# Shaping a minibinder against UPF0122 protein AN640_05395

The starting design is an 87-residue helical minibinder that rests mainly its first and third helices against UPF0122 protein AN640_05395, from unclassified Candidatus Epulonipiscium.

Target sequence, possibly one domain of the protein: MEKFIEITYLFDFYHSLLTQKQQDIIVKYYFEDLSLAEIGEILNISRQGVYDSVKKAEHKLFEHEQKLKLWHKFKKQNNLLNQLEELEIDNLAVKDLIHQLRSEL

Starting design: SLEEIERRMLELARQRREAAREAREALRKKPDLPPEERREVIKKLRKYQKALEENIEYFREYGPKVVAPHAERNLKRSKRRLERLEA

All structures and changes in binding described here are predicted, not measured.

Binder helix 1 runs from the target's Phe74 and Lys75, past its Phe4 and Ile5, to its acidic Asp33 and Glu38. Helix 3 and the preceding loop cover target Phe11, Asp12 and Phe31. Below, target residues are labelled as such, and all others belong to the binder. Each variant is built on the running best and compared with it.

## Helix 1 and the start of helix 3

Problem: Arg24 forms a salt bridge with target Glu38 and a hydrogen bond to the backbone of target Asp33. What does Arg24Tyr do?

Solution: Predicted binding is improved, and this variant becomes the running best. Tyr24 gives up both polar links but still lies against target Glu38, so a fairly rigid ring may suit this spot better than a flexible, charged chain.

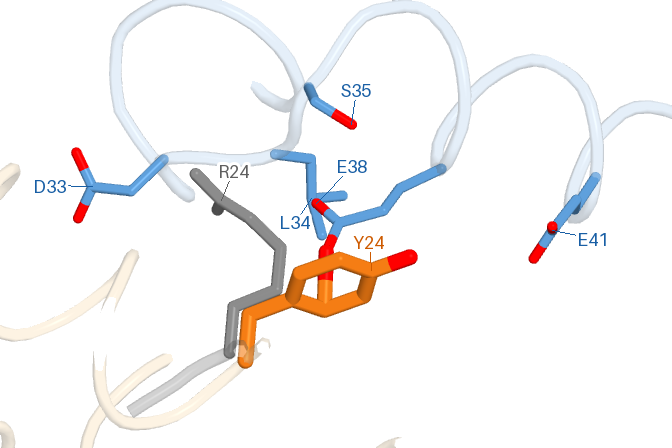
Arg24Tyr near target Asp33 and Glu38, with the old side chain gray, the new one orange and target residues blue. Here and below, any dashes link polar atoms that lie close in one sampled model; only those that persist from model to model count as bonds in the text.

Problem: Leu2 touches target Phe74 and Lys75, Ala13 meets target Phe4, and Val66 sits against target Phe11, Asp12 and Phe31. How does Leu2Arg/Ala13Lys/Val66Lys fare?

Solution: It underperforms in silico. Arg2 moves to target Asn82, and although both lysines find contacts, Glu6 and Met9 leave target Ile5. Charge in largely nonpolar surroundings is a plausible cause, but no single mutation can be blamed.

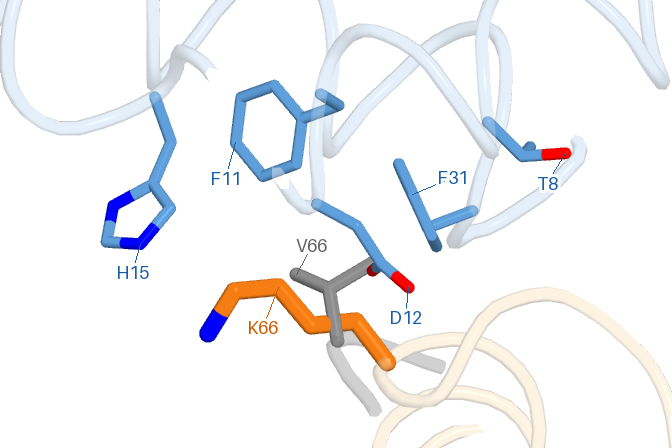
Val66Lys beside target Phe11, Asp12, His15 and Phe31.

Problem: Besides its side-chain packing, Val66 hydrogen-bonds through its backbone to target Asp12. What follows from Val66Ile?

Solution: Predicted binding is essentially unchanged, so valine stays. Isoleucine keeps the backbone bond and exchanges target Phe31 for target His15, apparently an even trade.

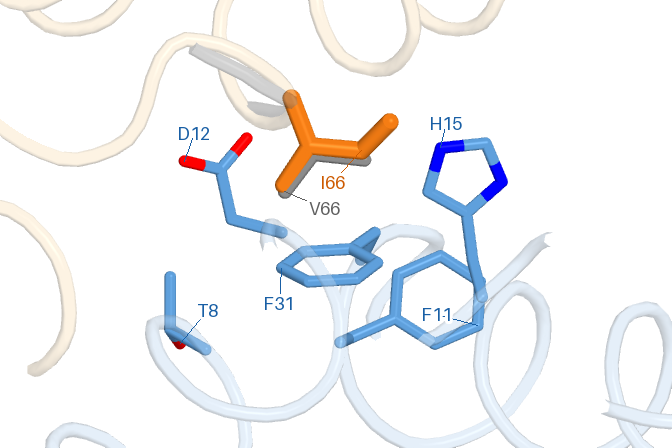
Val66Ile among target Phe11, Asp12, His15 and Phe31.

## Around target Asp33 and the target's N-terminus

Problem: Arg16 makes a salt bridge to target Asp33 and a hydrogen bond to the backbone of target Tyr30. What is the effect of Arg16Leu?

Solution: Predicted binding is far weaker, and the binder can no longer be placed reliably. Leucine can make neither polar link, which suggests that these anchor the complex.

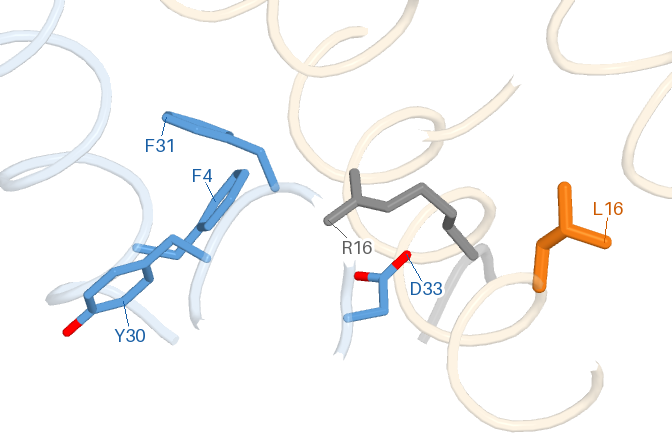
Arg16Leu laid onto the earlier design's pose, near target Tyr30 and Asp33.

Problem: Leu2 rests on target Phe74 and Lys75, Arg16 holds target Tyr30 and Asp33, and Tyr24 meets target Glu38. What comes of Leu2Val/Arg16Ala/Tyr24Phe?

Solution: The modelled interface deteriorates sharply. Val2 shifts to target Asn78, Phe24 adds target Leu34, and Ala16 only grazes target Asp33. Losing the arginine is the likeliest cause, given Arg16Leu, though the other mutations may contribute.

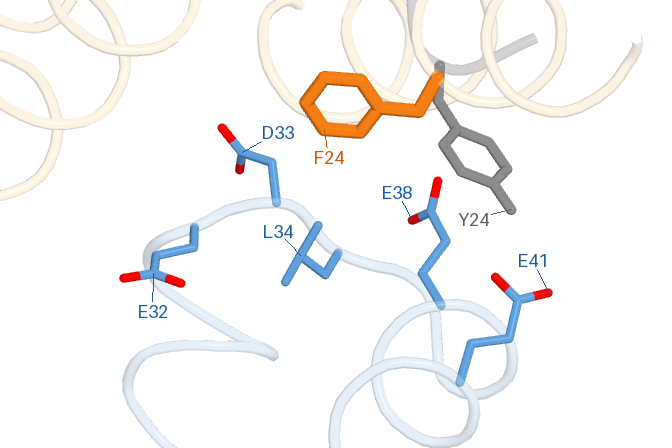
Tyr24Phe beside target Asp33, Leu34 and Glu38.

Problem: Leu10 contacts target Met1 and Ile5, Arg14 has no regular partner, and Asn74 skims target Phe31, Glu32 and Asp33. How does Leu10Ser/Arg14Met/Asn74Gly compare?

Solution: Predicted binding is reduced. Met14 reaches target Glu2, but Ser10 and Gly74 hardly meet the target. Lost nonpolar packing could be responsible, as could glycine's tendency to loosen a helix.

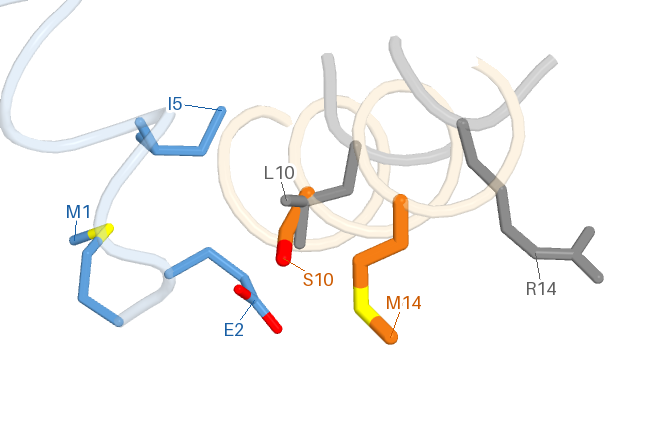
Leu10Ser and Arg14Met with target Met1, Glu2 and Ile5.

## The target's acidic stretch

Problem: Arg77 forms a salt bridge with target Glu32. What happens with Arg77Gln?

Solution: The mutation is predicted to be harmless, but is not carried forward. Gln77 makes no lasting contact, so the bridge probably contributes little.

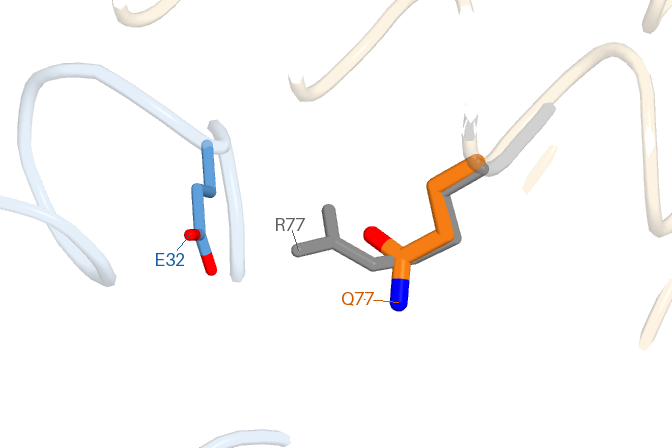
Arg77Gln with target Glu32.

Problem: Tyr24 lies against target Glu38. What does Tyr24Glu change?

Solution: Predicted binding is weaker. Glu24 still touches target Glu38, putting two negative charges close together, and their repulsion is the likely cost.

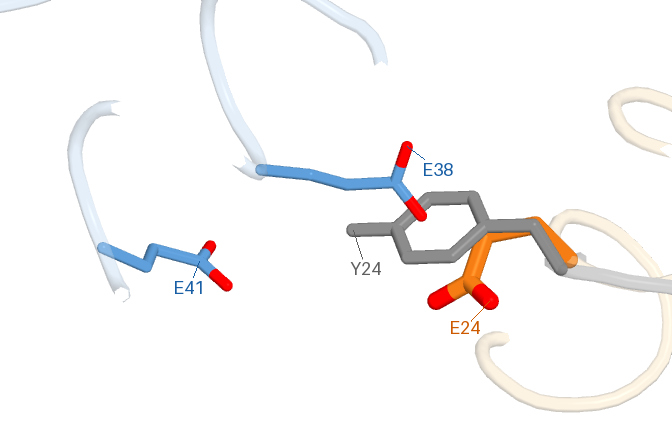
Tyr24Glu near target Glu38 and Glu41.

Problem: Arg16 pairs with target Asp33 and bonds to the backbone of target Tyr30. How does Arg16Glu perform?

Solution: It underperforms by a wide margin in silico, with no dependable bound arrangement. Glutamate would face a like charge, but since leucine is also very costly, the loss of arginine's bonds may be explanation enough.

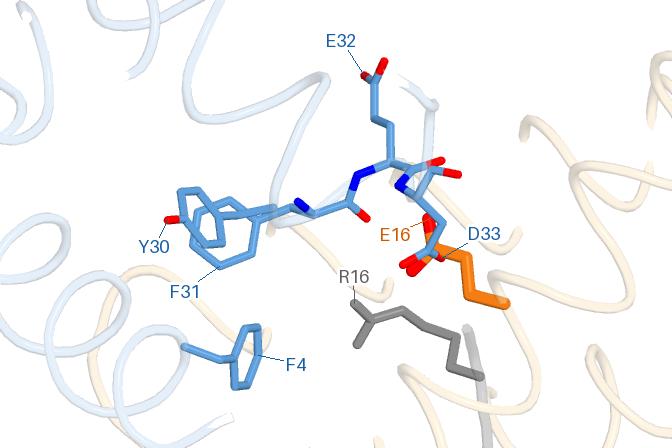
Arg16Glu laid onto the earlier design's pose, near target Tyr30, Glu32 and Asp33.

## The target's first helix and Phe31

Problem: Val66 nestles against target Phe11, Asp12 and Phe31. What does Val66Phe bring?

Solution: Predicted binding stays about level, and valine remains. The ring adds target His15 and the backbone bond survives, while helix 1 gains some contacts and loses others. The site seems to accept nonpolar bulk without rewarding it.

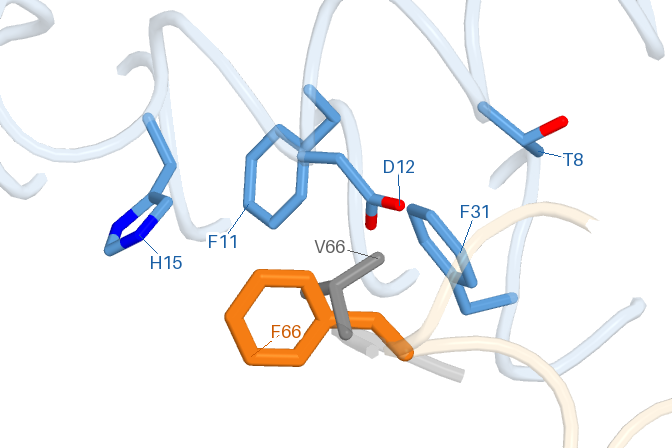
Val66Phe among target Phe11, Asp12, His15 and Phe31.

Problem: Ala13 touches target Phe4 with only a methyl group for a side chain. What results from Ala13Tyr?

Solution: The modelled interface improves, and Tyr13 joins the running best. It too lies on target Phe4, probably covering more of the ring. Nearby, Arg17 now engages target Tyr29 and Asp33, which may also help, although Leu10 leaves target Ile5.

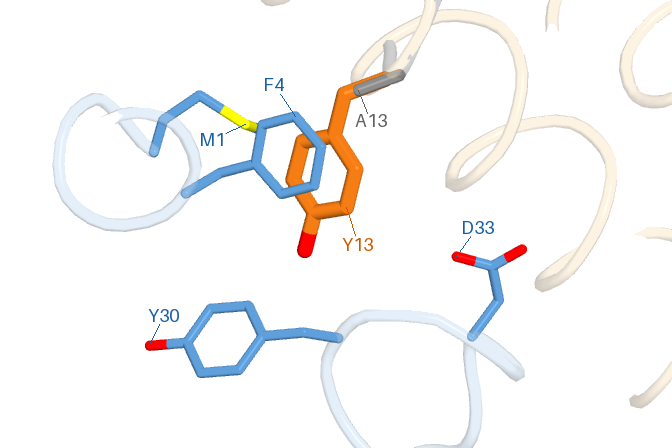
Ala13Tyr beside target Met1, Phe4 and Tyr30.

Problem: Glu6 leans on target Ile5, Val66 meets target Phe11, Asp12 and Phe31, and Ala71 has no consistent contact. How does Glu6Ile/Val66Ile/Ala71Leu fare?

Solution: It outperforms the running best in silico, and all three mutations are kept. Ile6 gives target Ile5 a nonpolar partner, Ile66 reaches target His15, and Leu71 and Val67 cover target Phe31. Better hydrophobic burial is the likely reason. Val66Ile alone was neutral earlier, which points toward positions 6 and 71 without separating them.

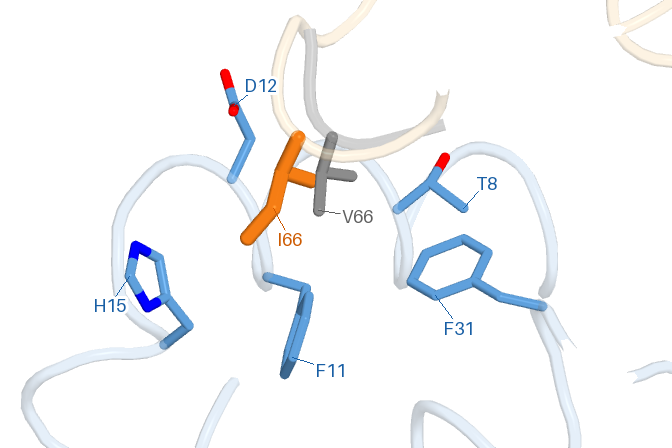
Val66Ile with target Thr8, Phe11, Asp12, His15 and Phe31.

Problem: Arg14 now rests against target Met1. What does Arg14Phe do?

Solution: Predicted binding is greatly reduced. Phe14 touches target Met1 and Phe4, but the binder shifts, pulling Leu2 off its patch and bringing Glu25 near the like charge of target Glu38. The local gain seems to come at the expense of the overall fit.

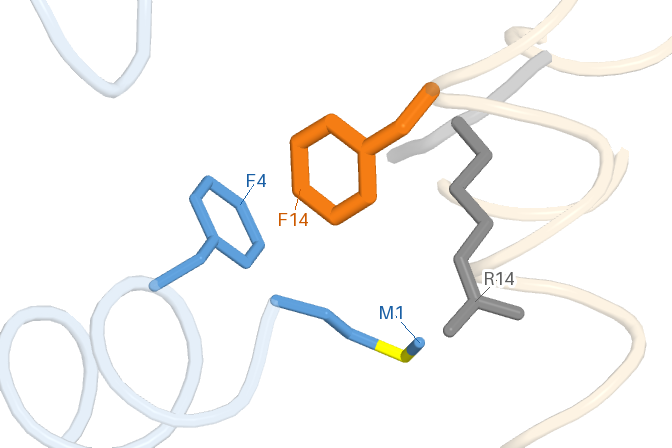
Arg14Phe next to target Met1 and Phe4.

## The edges of the interface

Problem: Arg77 still pairs with target Glu32. What is the effect of Arg77Lys?

Solution: There is no clear change in predicted binding, and arginine stays. Lysine preserves the salt bridge, while Arg21 loses its links to target Asp33 and Glu38. Together with Arg77Gln, this suggests a permissive position.

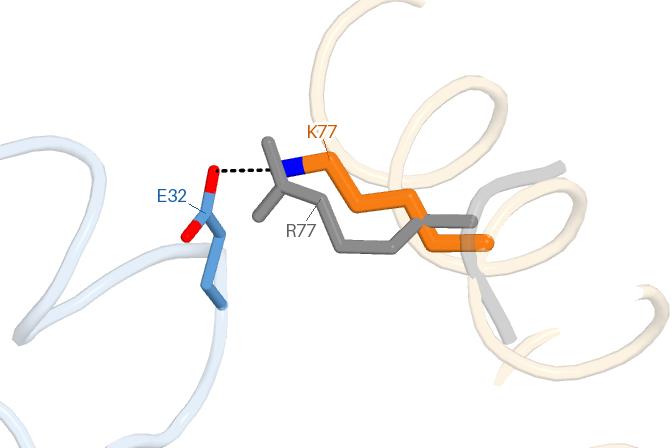
Arg77Lys with target Glu32.

Problem: Leu2 is tucked against target Phe74, Lys75 and Asn78. What happens with Leu2Arg alone?

Solution: The mutation is predicted to be harmful. Arg2 retains only target Phe74, and polar links from Arg21 and Lys65 disappear. A positive charge probably fits poorly beside target Lys75, where leucine offers compact nonpolar packing.

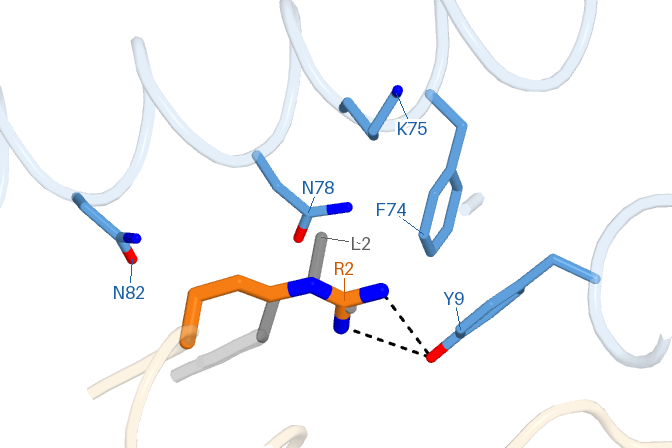
Leu2Arg near target Phe74, Lys75 and Asn78.

## Helices 1 and 2 and the binder's loop

Problem: Tyr13 and Phe59 both touch target Phe4, while Arg21 engages target Asp33, Ser35 and Glu38. How does Tyr13Val/Arg21Lys/Phe59Trp compare?

Solution: The modelled interface deteriorates. Val13 stays on target Phe4, Trp59 moves to target Ile5 and Thr8, Lys21 finds no stable partner, and Arg17 loses contacts around target Asp33. Thinner cover of target Phe4 may matter, but the mutations' effects cannot be separated.

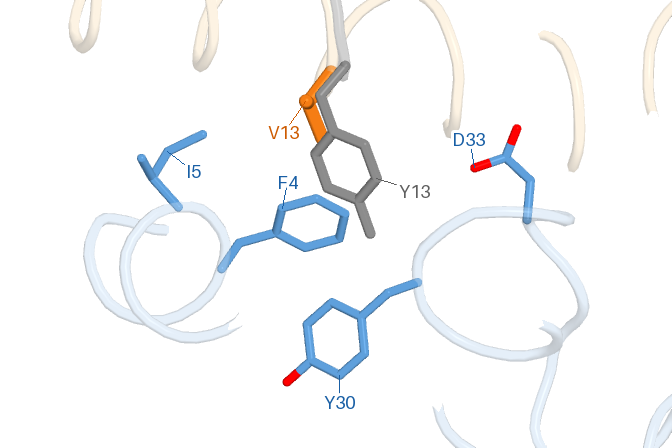
Tyr13Val beside target Phe4, Ile5 and Tyr30.

Problem: Tyr24 bonds to the backbone of target Glu32 and lies along target Asp33, Leu34 and Glu38. Tyr48 hydrogen-bonds to target Asp33, and Pro64 sits on target Thr8, Tyr9 and Asp12. What comes of Tyr24Leu/Tyr48Lys/Pro64Arg?

Solution: Predicted binding is much weaker, and no trustworthy placement emerges, so there are no new contacts to explain it. Removing both tyrosines and a loop-stiffening proline may undermine separate parts of the interface at once.

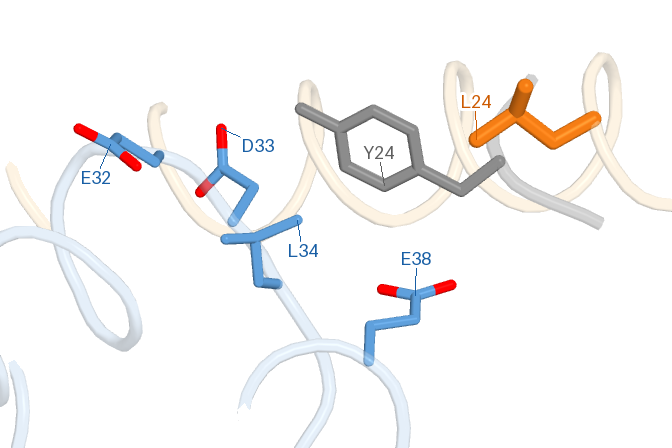
Tyr24Leu laid onto the earlier design's pose, near target Glu32, Asp33, Leu34 and Glu38.

Problem: Arg28 makes a salt bridge with target Glu41. What follows from Arg28His?

Solution: Predicted binding is about the same, and the mutation is not kept. His28 touches target Glu38 instead, suggesting that this outlying bridge is dispensable.

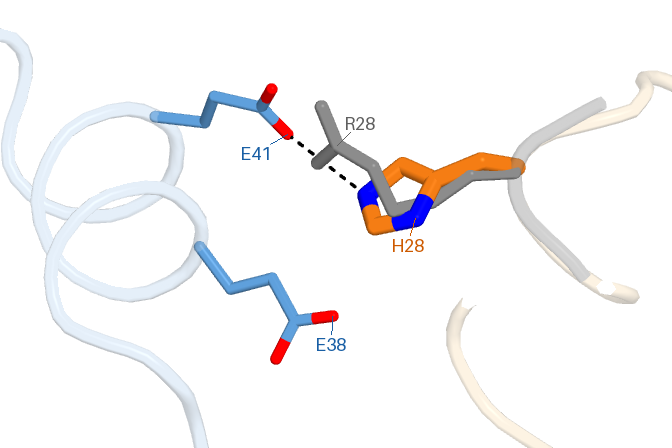
Arg28His near target Glu38 and Glu41.

## The whole interface

The overall best design carries Glu6Ile/Ala13Tyr/Arg24Tyr/Val66Ile/Ala71Leu, and its predicted binding is far stronger than that of the starting design, with a confidently modelled interface.

Final design: SLEEIIRRMLELYRQRREAAREAYEALRKKPDLPPEERREVIKKLRKYQKALEENIEYFREYGPKIVAPHLERNLKRSKRRLERLEA

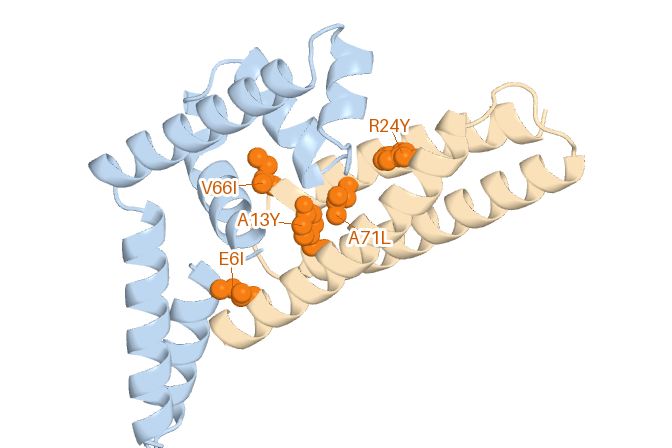
The final complex, with the target pale blue, the binder pale orange and side chains that differ from the start as orange spheres.

Above all, the predictions favor arginine at binder position 16, linked to target Asp33 and the backbone of target Tyr30. They also favor tyrosine at 13 against target Phe4, tyrosine at 24 along the target's acidic stretch, and leucine at 2 by target Phe74. Nonpolar side chains at 6, 66 and 71 are favored as a group, with valine, isoleucine and phenylalanine about equal at 66. Leu10, Tyr48 and Pro64 seem worth keeping, though they are changed only in combinations, while the outer salt bridges from 28 and 77 appear optional.

The predictions argue against replacing Arg16, placing an acid at 24 or arginine at 2, and putting phenylalanine at 14, where an added contact comes with a shift of the whole binder.